The target is an Lrp/AsnC family transcriptional regulator from Paracoccaceae: MSHCVFVQLRCRPGTAYRVADAIALKEIHSEMYSTSGEYDLLLKLYIPDDADIGRYINEELLDVPEIERSLTTLTFRTF

The starting binder is an antibody Fv: VH: QVQLQQSGPELVRPGVSVKISCKGSGYIFNEEAMHWVKQSHAESLEWIGVIKPWHNRANYNQKFKDKATMTVDISSSTAYLELARLTSEDSAIYYCARKGEHSYQLKYWGQGTLVTVSS VL: DIVMTQTPKFLLVSAGDKVTITCKASQSIYRSLTWYQQKPGQSPKLLIYYASIRAAGVPDRFTGSGYGTDFTFTISTVQAEDLAVYFCQQRRSTTRTFGGGTKVEIK

Backbone model:
């Protein structure tokens, strides 16, 4: 079982696609998009129900160089 | 259902190349990366690399960079592994594999392709 | 590359015995460890991921634990159908690496 979580990443200027390539090799996301605005990437993740969400994201995702900021959005229900 | 169907066994002579295939069905082939794994014997699994069909880009285990070439044909939903300048050390079962939908581990595996390099 | 050292290489056990297999990573992989089962003549099957999470349909007798560099896989009461080679795999680095495998045989 897993929870759906969205994570937005802000990357050091000029590095967003390099960061995206590094994340793609991890294969920890179901979807990933480049975005405009304050953040550069939007990820959809499924995190195991038994895992600590904050720890999981920190350990599996946020070790990529050039990530400057992240925003995690928890979800409750799919319509 | 996701299925990965690999080409049949190959018996080849040293020094030539072989190209084996893995046809994916039950999913959108262009949307999922394909991994290749070598099994030299029952207790030896080695990751060869991963290819992303949508970019046609491959990332190789350094050990295999001069031995293996991964390609894809999106129109036929088929991934290929080419092994060059074969030696007896290349004799193995080769698997293609794909990650699960919500898990990050290799969930779907082909049946394996036996490559035998005879002297 | 992250080297995965898996022990033991071989276990001969009786049905009902407890099986314990360990993997040691050459550097921290946090919880990015996966356990596969490969029965004779079959492709590997995912059993456990994120060090301790059972994949769907995997019986409760299979458990995993660990963090950092030291990981343990256990079959609490081994059954005849558990005859297989078991592998750990790390996914921390881009180059995935497997442990050397543990062949489990039933007397």
């Amino acid at each position: 079982m897993s929870h759906c979580v969205f994570v937005q990443l802000r990357c050091r200027p000029g590095t967003a696609y390099r960061v995206a390539d590094a994340i793609a090799l991890k294969e920890i996301h179901s979807e990933m998009y480049s975005t405009s605005g304050e953040y550069d990437l939007l990820l959809k993740l499924y995190i195991p129900d038994d895992a600590d969400i904050g720890r999981y994201i920190n350990e599996e995702l946020l070790d990529v160089p050039e990530i400057e900021r992240s925003l995690t959005t928890l979800t409750f229900r799919t319509f | 259902q996701v299925q990965l169907q690999q080409s049949g066994p190959e018996l080849v002579r040293p020094g030539v190349s072989v190209k084996i295939s893995c046809k994916g069905s039950g999913y959108i082939f262009n949307e999922e990366a394909m991994h290749w794994v070598k099994q030299s014997h029952a207790e030896s699994l080695e990751w060869i690399g991963v290819i992303k069909p949508w970019h046609n880009r491959a990332n190789y285990n350094q050990k295999f960079k001069d031995k293996a070439t991964m390609t894809v044909d999106i129109s036929s939903s088929t991934a290929y592994l080419e092994l060059a300048r074969l030696t007896s050390e290349d004799s193995a079962i080769y698997y293609c594999a794909r990650k699960g939908e919500h898990s990050y581990q290799l969930k779907y595996w082909g049946q394996g392709t036996l490559v035998t390099v005879s002297s | 590359d992250i080297v995965m050292t898996q022990t033991p290489k071989f276990l001969l056990v009786s049905a009902g015995d407890k099986v314990t297999i360990t993997c040691k990573a050459s550097q921290s992989i946090y919880r990015s460890l996966t356990w596969y089962q490969q029965k004779p003549g079959q492709s590997p099957k995912l059993l456990i991921y994120y060090a301790s999470i059972r994949a769907a349909g995997v019986p409760d007798r299979f458990t995993g634990s660990g963090y950092g560099t030291d990981f343990t896989f256990t079959i609490s009461t081994v059954q005849a159908e558990d005859l297989a080679v078991y592998f750990c795999q790390q996914r921390r680095s881009t180059t995935r690496t497997f442990g050397g495998g543990t062949k489990v045989e039933i007397k």

The site mixes acidic residues (D21, E27, E59, E60, D63) with nonpolar and aromatic ones (L25, I28, Y46, P48, Y56). Binder residues are marked VH or VL, target residues have no prefix, and numbering is sequential along each chain. All structures and outcomes here are computed, not measured. Each variant is built on and compared with the baseline, the best design so far.

VH Y104, in CDR-H3, rests against E27, I28 and Y56 and hydrogen-bonds to the backbone of I28 and Y46. May I ask whether VH Y104N is bad news for binding?

Prediction: No, neither good nor bad. Asparagine keeps the E27 and I28 contacts but gives up Y46 and Y56, suggesting that the ring is dispensable here.

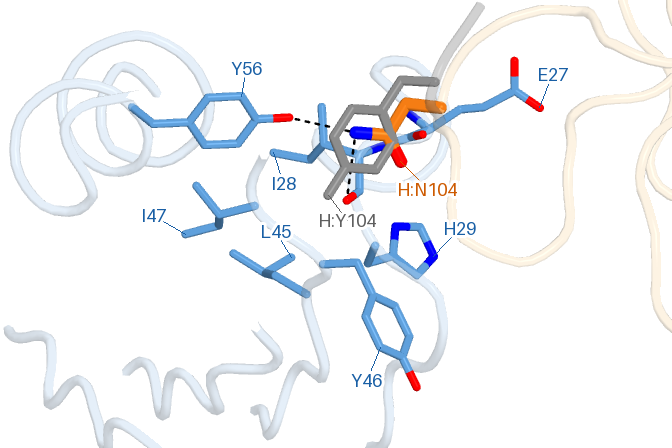
VH Y104N near E27, I28 and Y46, with the old side chain gray, the new one orange and target residues blue. The close-ups each come from a single predicted structure, whose polar contacts are dashed; the text counts only contacts that most of the models share.

Does VH Y104M, which replaces the same tyrosine with a flexible, nonpolar side chain, outperform the baseline?

Prediction: No, they perform alike. Methionine lies against I28, Y56 and E60, and this packing may offset the lost hydrogen bonds.

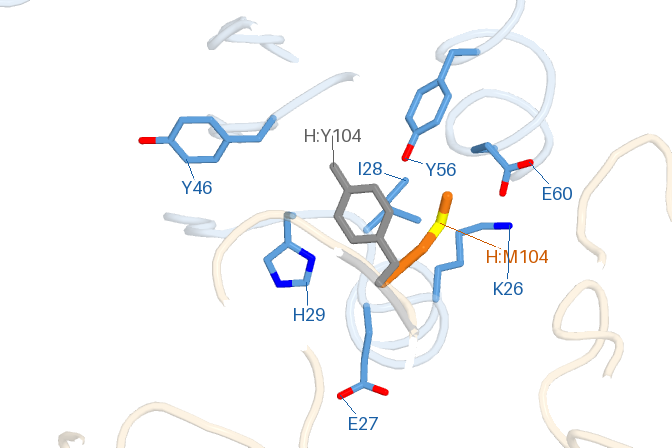
VH Y104M with I28, Y56 and E60.

What outcome do you expect from VH Y104V, which puts a short, branched side chain there?

Prediction: Likely comparable to the baseline. Valine reaches only E27 and I28, which appears to suffice.

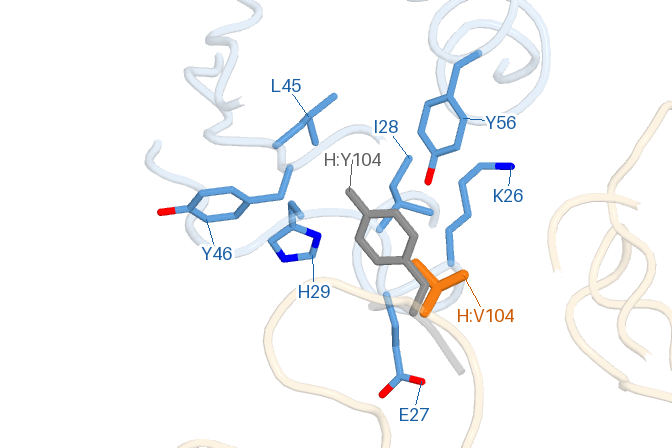
VH Y104V with E27, I28 and Y56.

Is VH Y104F, which removes just the tyrosine's hydroxyl, bad news?

Prediction: Neither good nor bad. Phenylalanine makes no consistent contact, so this baseline seems to depend little on the position. The tyrosine stays.

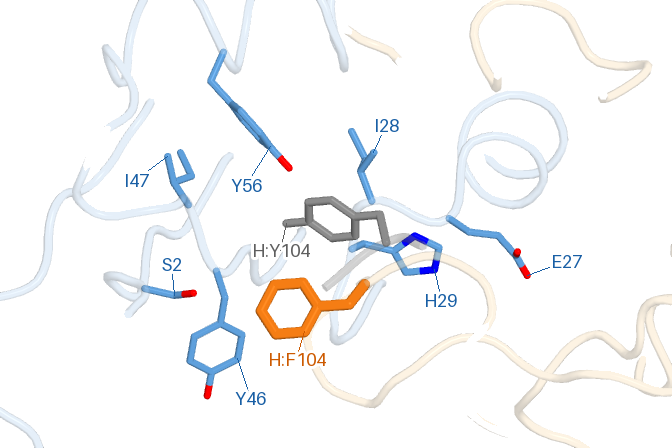
VH Y104F with I28, Y46 and Y56.

VH K52, in CDR-H2, only grazes D21 and A24, while VH K99, in CDR-H3, leans on E27. Does VH K52L/K99R outperform the baseline?

Prediction: Yes, it outperforms, and both mutations are carried forward. Leucine meets L25, while arginine adds a salt bridge to E27 and a hydrogen bond to the H29 backbone. VL R91 gains a bond to the E27 backbone, though VH E32 now sits near the like charge of E27. Nonpolar packing and charge pairing may each help, but their effects cannot be separated.

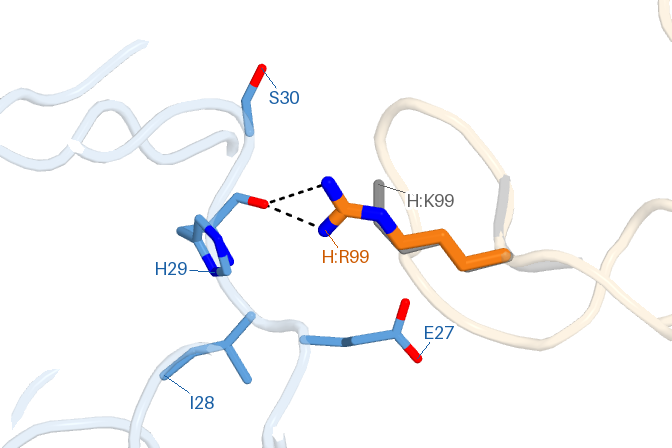
VH K99R with E27 and H29.

VL R96, in CDR-L3, forms a salt bridge with E27 and a hydrogen bond to the L25 backbone. How should VL R96K compare with the baseline?

Prediction: Likely comparable, so the arginine stays. Lysine merely brushes L25, and VH R99 also loses its salt bridge to E27. The contacts do not explain why these losses are tolerated.

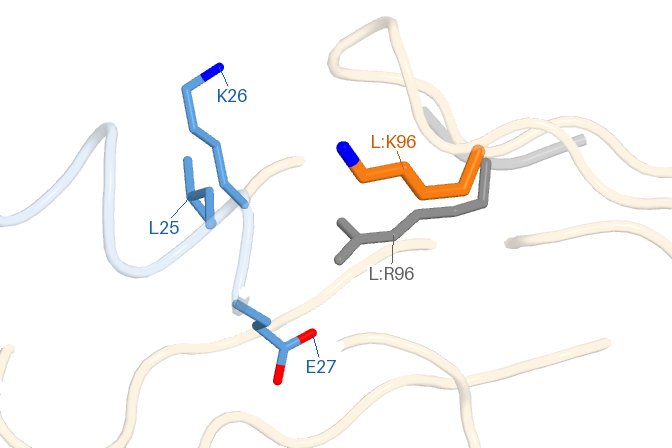
VL R96K with L25, K26 and E27.

VL R91, also in CDR-L3, hydrogen-bonds to the backbone of K26 and E27. Would VL R91K be bad news for binding?

Prediction: No, it is good news, and the mutation is kept. Lysine preserves both bonds and settles against E27. Elsewhere, VL Y67 meets E59, while VH H35 stops packing against E27 and VL Y49 against P48. The slimmer cation may fit this stretch of backbone better.

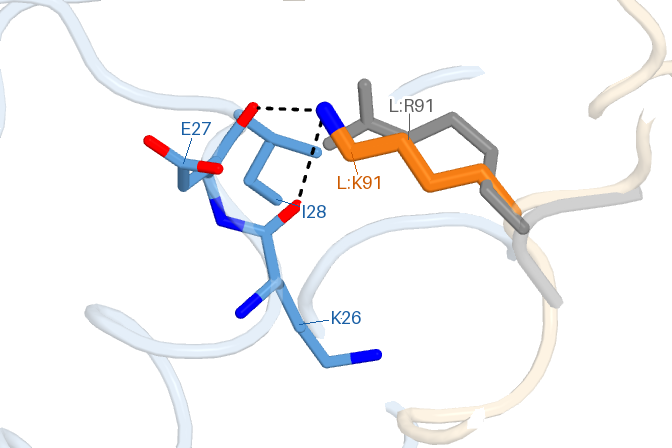
VL R91K with K26, E27 and I28.

VL Y50, in CDR-L2, nestles against A51, Y56 and E60. Does VL Y50R outperform the baseline?

Prediction: No, it underperforms by a wide margin and is discarded. Arginine touches P48 and Y56 and forms a salt bridge with E60, but leaves A51. VH H102 loses its contacts with S2 and Y46, and VH Y104 its bond to the Y46 backbone. The ring may help seat the wider interface in a way that a charge pair cannot.

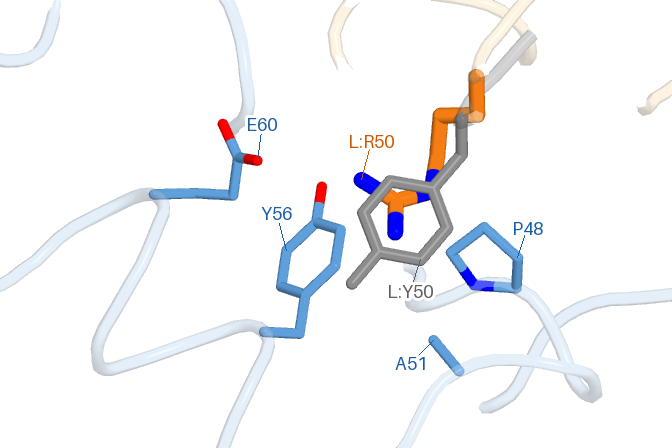
VL Y50R with P48, A51, Y56 and E60.

VL I53, in the same loop, rests on P48. What is the expected outcome of VL I53T?

Prediction: Likely improved, and this becomes the baseline. Threonine still touches P48, and VL Y50 now does too. A smaller, more polar neighbor may let that ring settle closer.

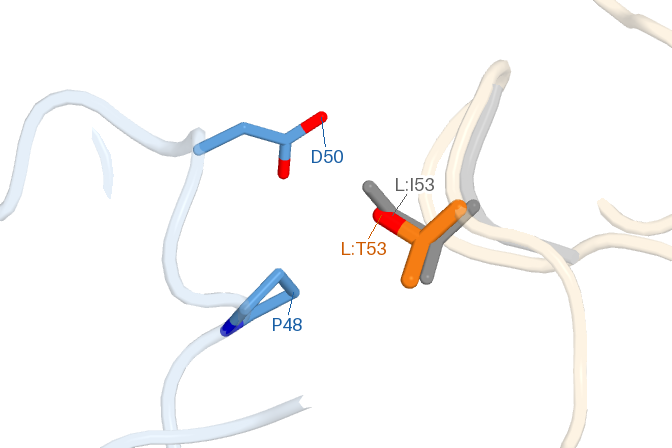
VL I53T with P48 and D50.

VH A33, in CDR-H1, scarcely reaches E27. Is VH A33K bad news for binding?

Prediction: No, neither good nor bad, and alanine stays. Lysine lies along E27 and hydrogen-bonds to the A24 backbone, but VH R99 loses its packing and salt bridge with E27. One cation seems simply to displace another.

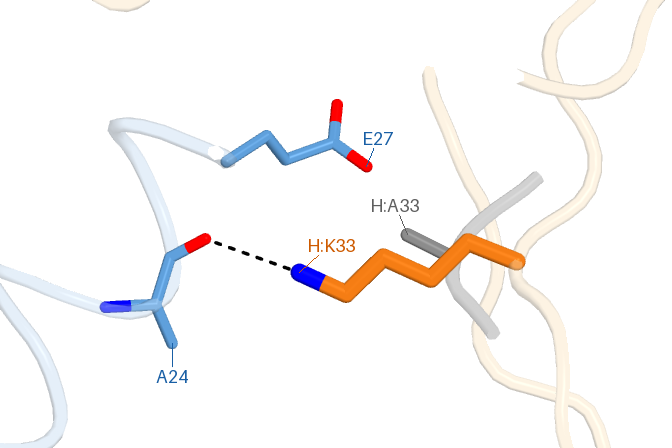
VH A33K with A24 and E27.

VL S32, in CDR-L1, hydrogen-bonds to E60. Does VL S32R outperform the baseline?

Prediction: No, it fares far worse and is dropped. Arginine forms salt bridges with E60 and D63 and bonds to the backbone of E59 and E60. However, it approaches the positive K26, VL R92 loses its bond to the E59 backbone, and VH Y104 loses its packing against Y46. Repulsion and crowding may outweigh the gains.

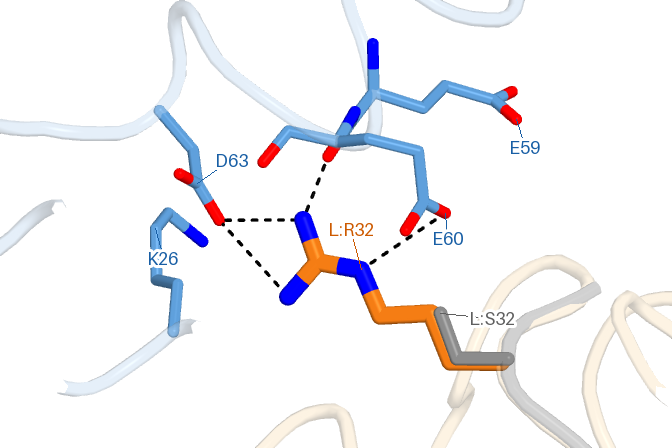
VL S32R with K26, E59, E60 and D63.

In the current baseline, VH Y104 touches E27 through S30 and Y46, hydrogen-bonding to S30 and the Y46 backbone. VL R92, in CDR-L3, bonds to the E59 backbone and forms a salt bridge with D63. What do you expect of VH Y104F/VL R92Y?

Prediction: Likely impaired, so neither is kept. Phenylalanine retains most of the packing but none of the hydrogen bonds. VL Y92 touches and hydrogen-bonds to D63, and its backbone bonds to K26, but the salt bridge and the E59 bond are gone. Either mutation could be responsible, since VH Y104F alone is known to be neutral only on an earlier baseline.

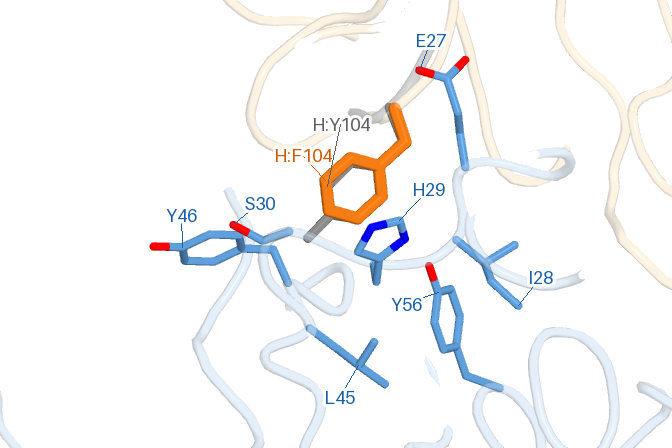
VH Y104F with I28, H29, S30 and Y46.

VH R57, in CDR-H2, forms a salt bridge with D21. May I ask whether VH R57L is bad news?

Prediction: Neither good nor bad, and the baseline stands. Leucine rests against D21 and L25, VH L52 meets A24 and L25, and VH H55 hydrogen-bonds to D21. Together these may make up for the salt bridge.

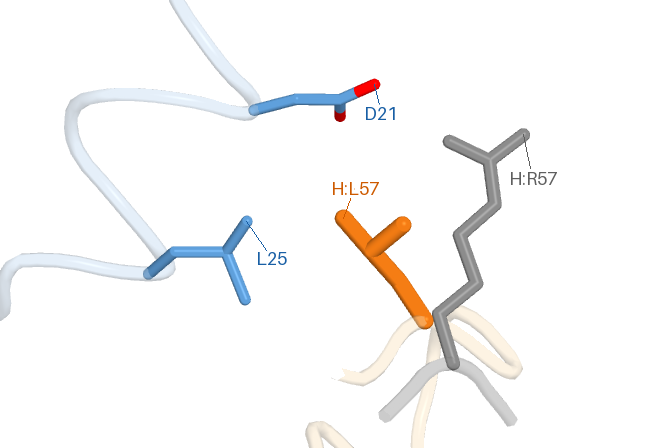
VH R57L with D21 and L25.

VH N59, in CDR-H2, contacts L25, and VL T53 contacts P48. Does VH N59K/VL T53A outperform the baseline?

Prediction: No, they perform alike, and neither mutation is adopted. Lysine only skims L25, while alanine holds on to P48 and VL Y49 rejoins it there. Both changes may be minor, or they may cancel.

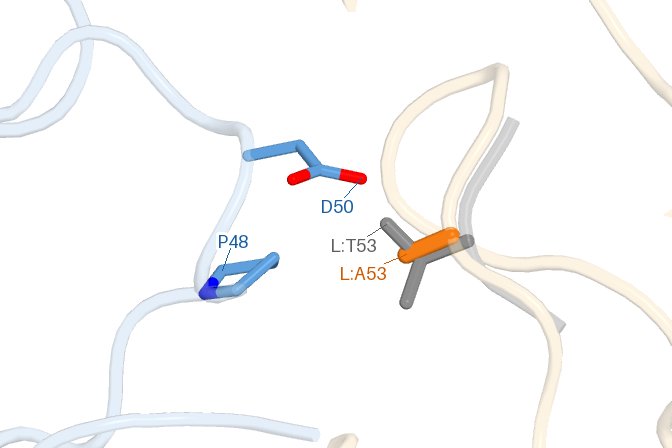
VL T53A with P48 and D50.

VL Y49, in the framework, just grazes P48 in the baseline, while VH Y104 has its bonds to S30 and Y46. How should VH Y104N/VL Y49E compare?

Prediction: Likely impaired, so the baseline remains. Asparagine touches and hydrogen-bonds to E27 and I28 only, and glutamate finds no lasting partner. VH H102 also loses its bond to S2, and VL Y67 its packing against E59. The cost could come from the shorter side chain, from an added negative charge near an acidic site, or from both.

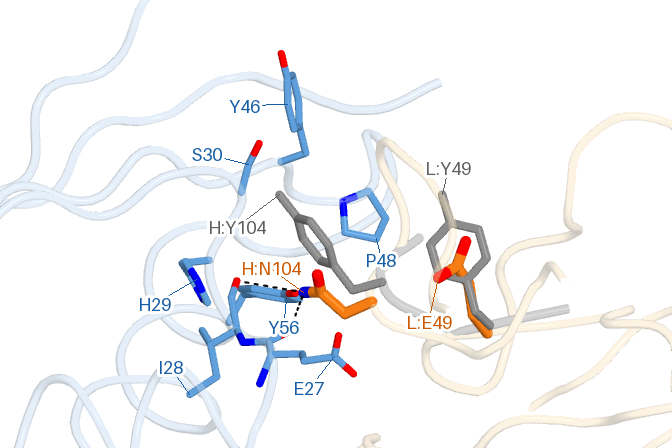
VH Y104N/VL Y49E with E27, I28, S30, Y46 and P48.

The best design carries VH K52L/K99R and VL I53T/R91K, and is predicted to bind far better than the start, with a confidently modelled interface: VH: QVQLQQSGPELVRPGVSVKISCKGSGYIFNEEAMHWVKQSHAESLEWIGVILPWHNRANYNQKFKDKATMTVDISSSTAYLELARLTSEDSAIYYCARRGEHSYQLKYWGQGTLVTVSS VL: DIVMTQTPKFLLVSAGDKVTITCKASQSIYRSLTWYQQKPGQSPKLLIYYASTRAAGVPDRFTGSGYGTDFTFTISTVQAEDLAVYFCQQKRSTTRTFGGGTKVEIK

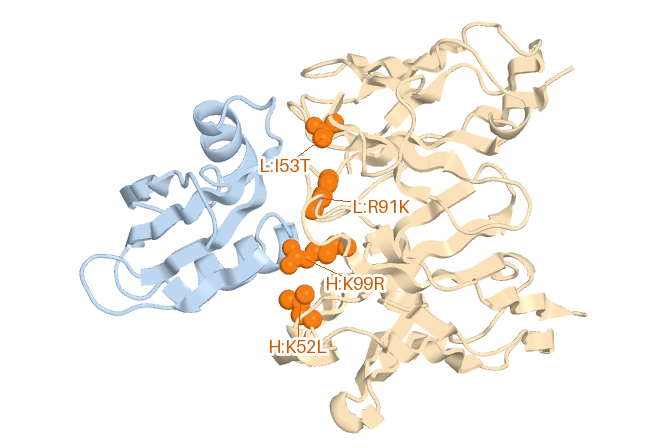
The final complex, with the target pale blue, the binder pale orange and the mutated side chains as orange spheres.

The predictions favor a binder that surrounds E27 and the neighboring backbone with cations and hydrogen-bond donors: VH R99, VH H35, VL K91 and VL R96. Fit matters as well as charge, since lysine beats arginine at VL 91, only matches it at VL 96, and adds nothing at VH 33. VH R99 is favored together with the nonpolar VH L52.

On the patch formed by P48, A51 and Y56, the predictions favor tyrosine at VL 50, with threonine rather than isoleucine at VL 53. Along the acidic stretch, the small VL S32 bonds to E60 and the positive VL R92 pairs with D63. VH Y104 is replaceable in the starting design but seems worth keeping once it reaches S30, although that evidence comes only from paired mutations. Above all, avoid arginine at VL 32 or VL 50: each gains salt bridging, yet disturbs other contacts and is predicted to bind far worse.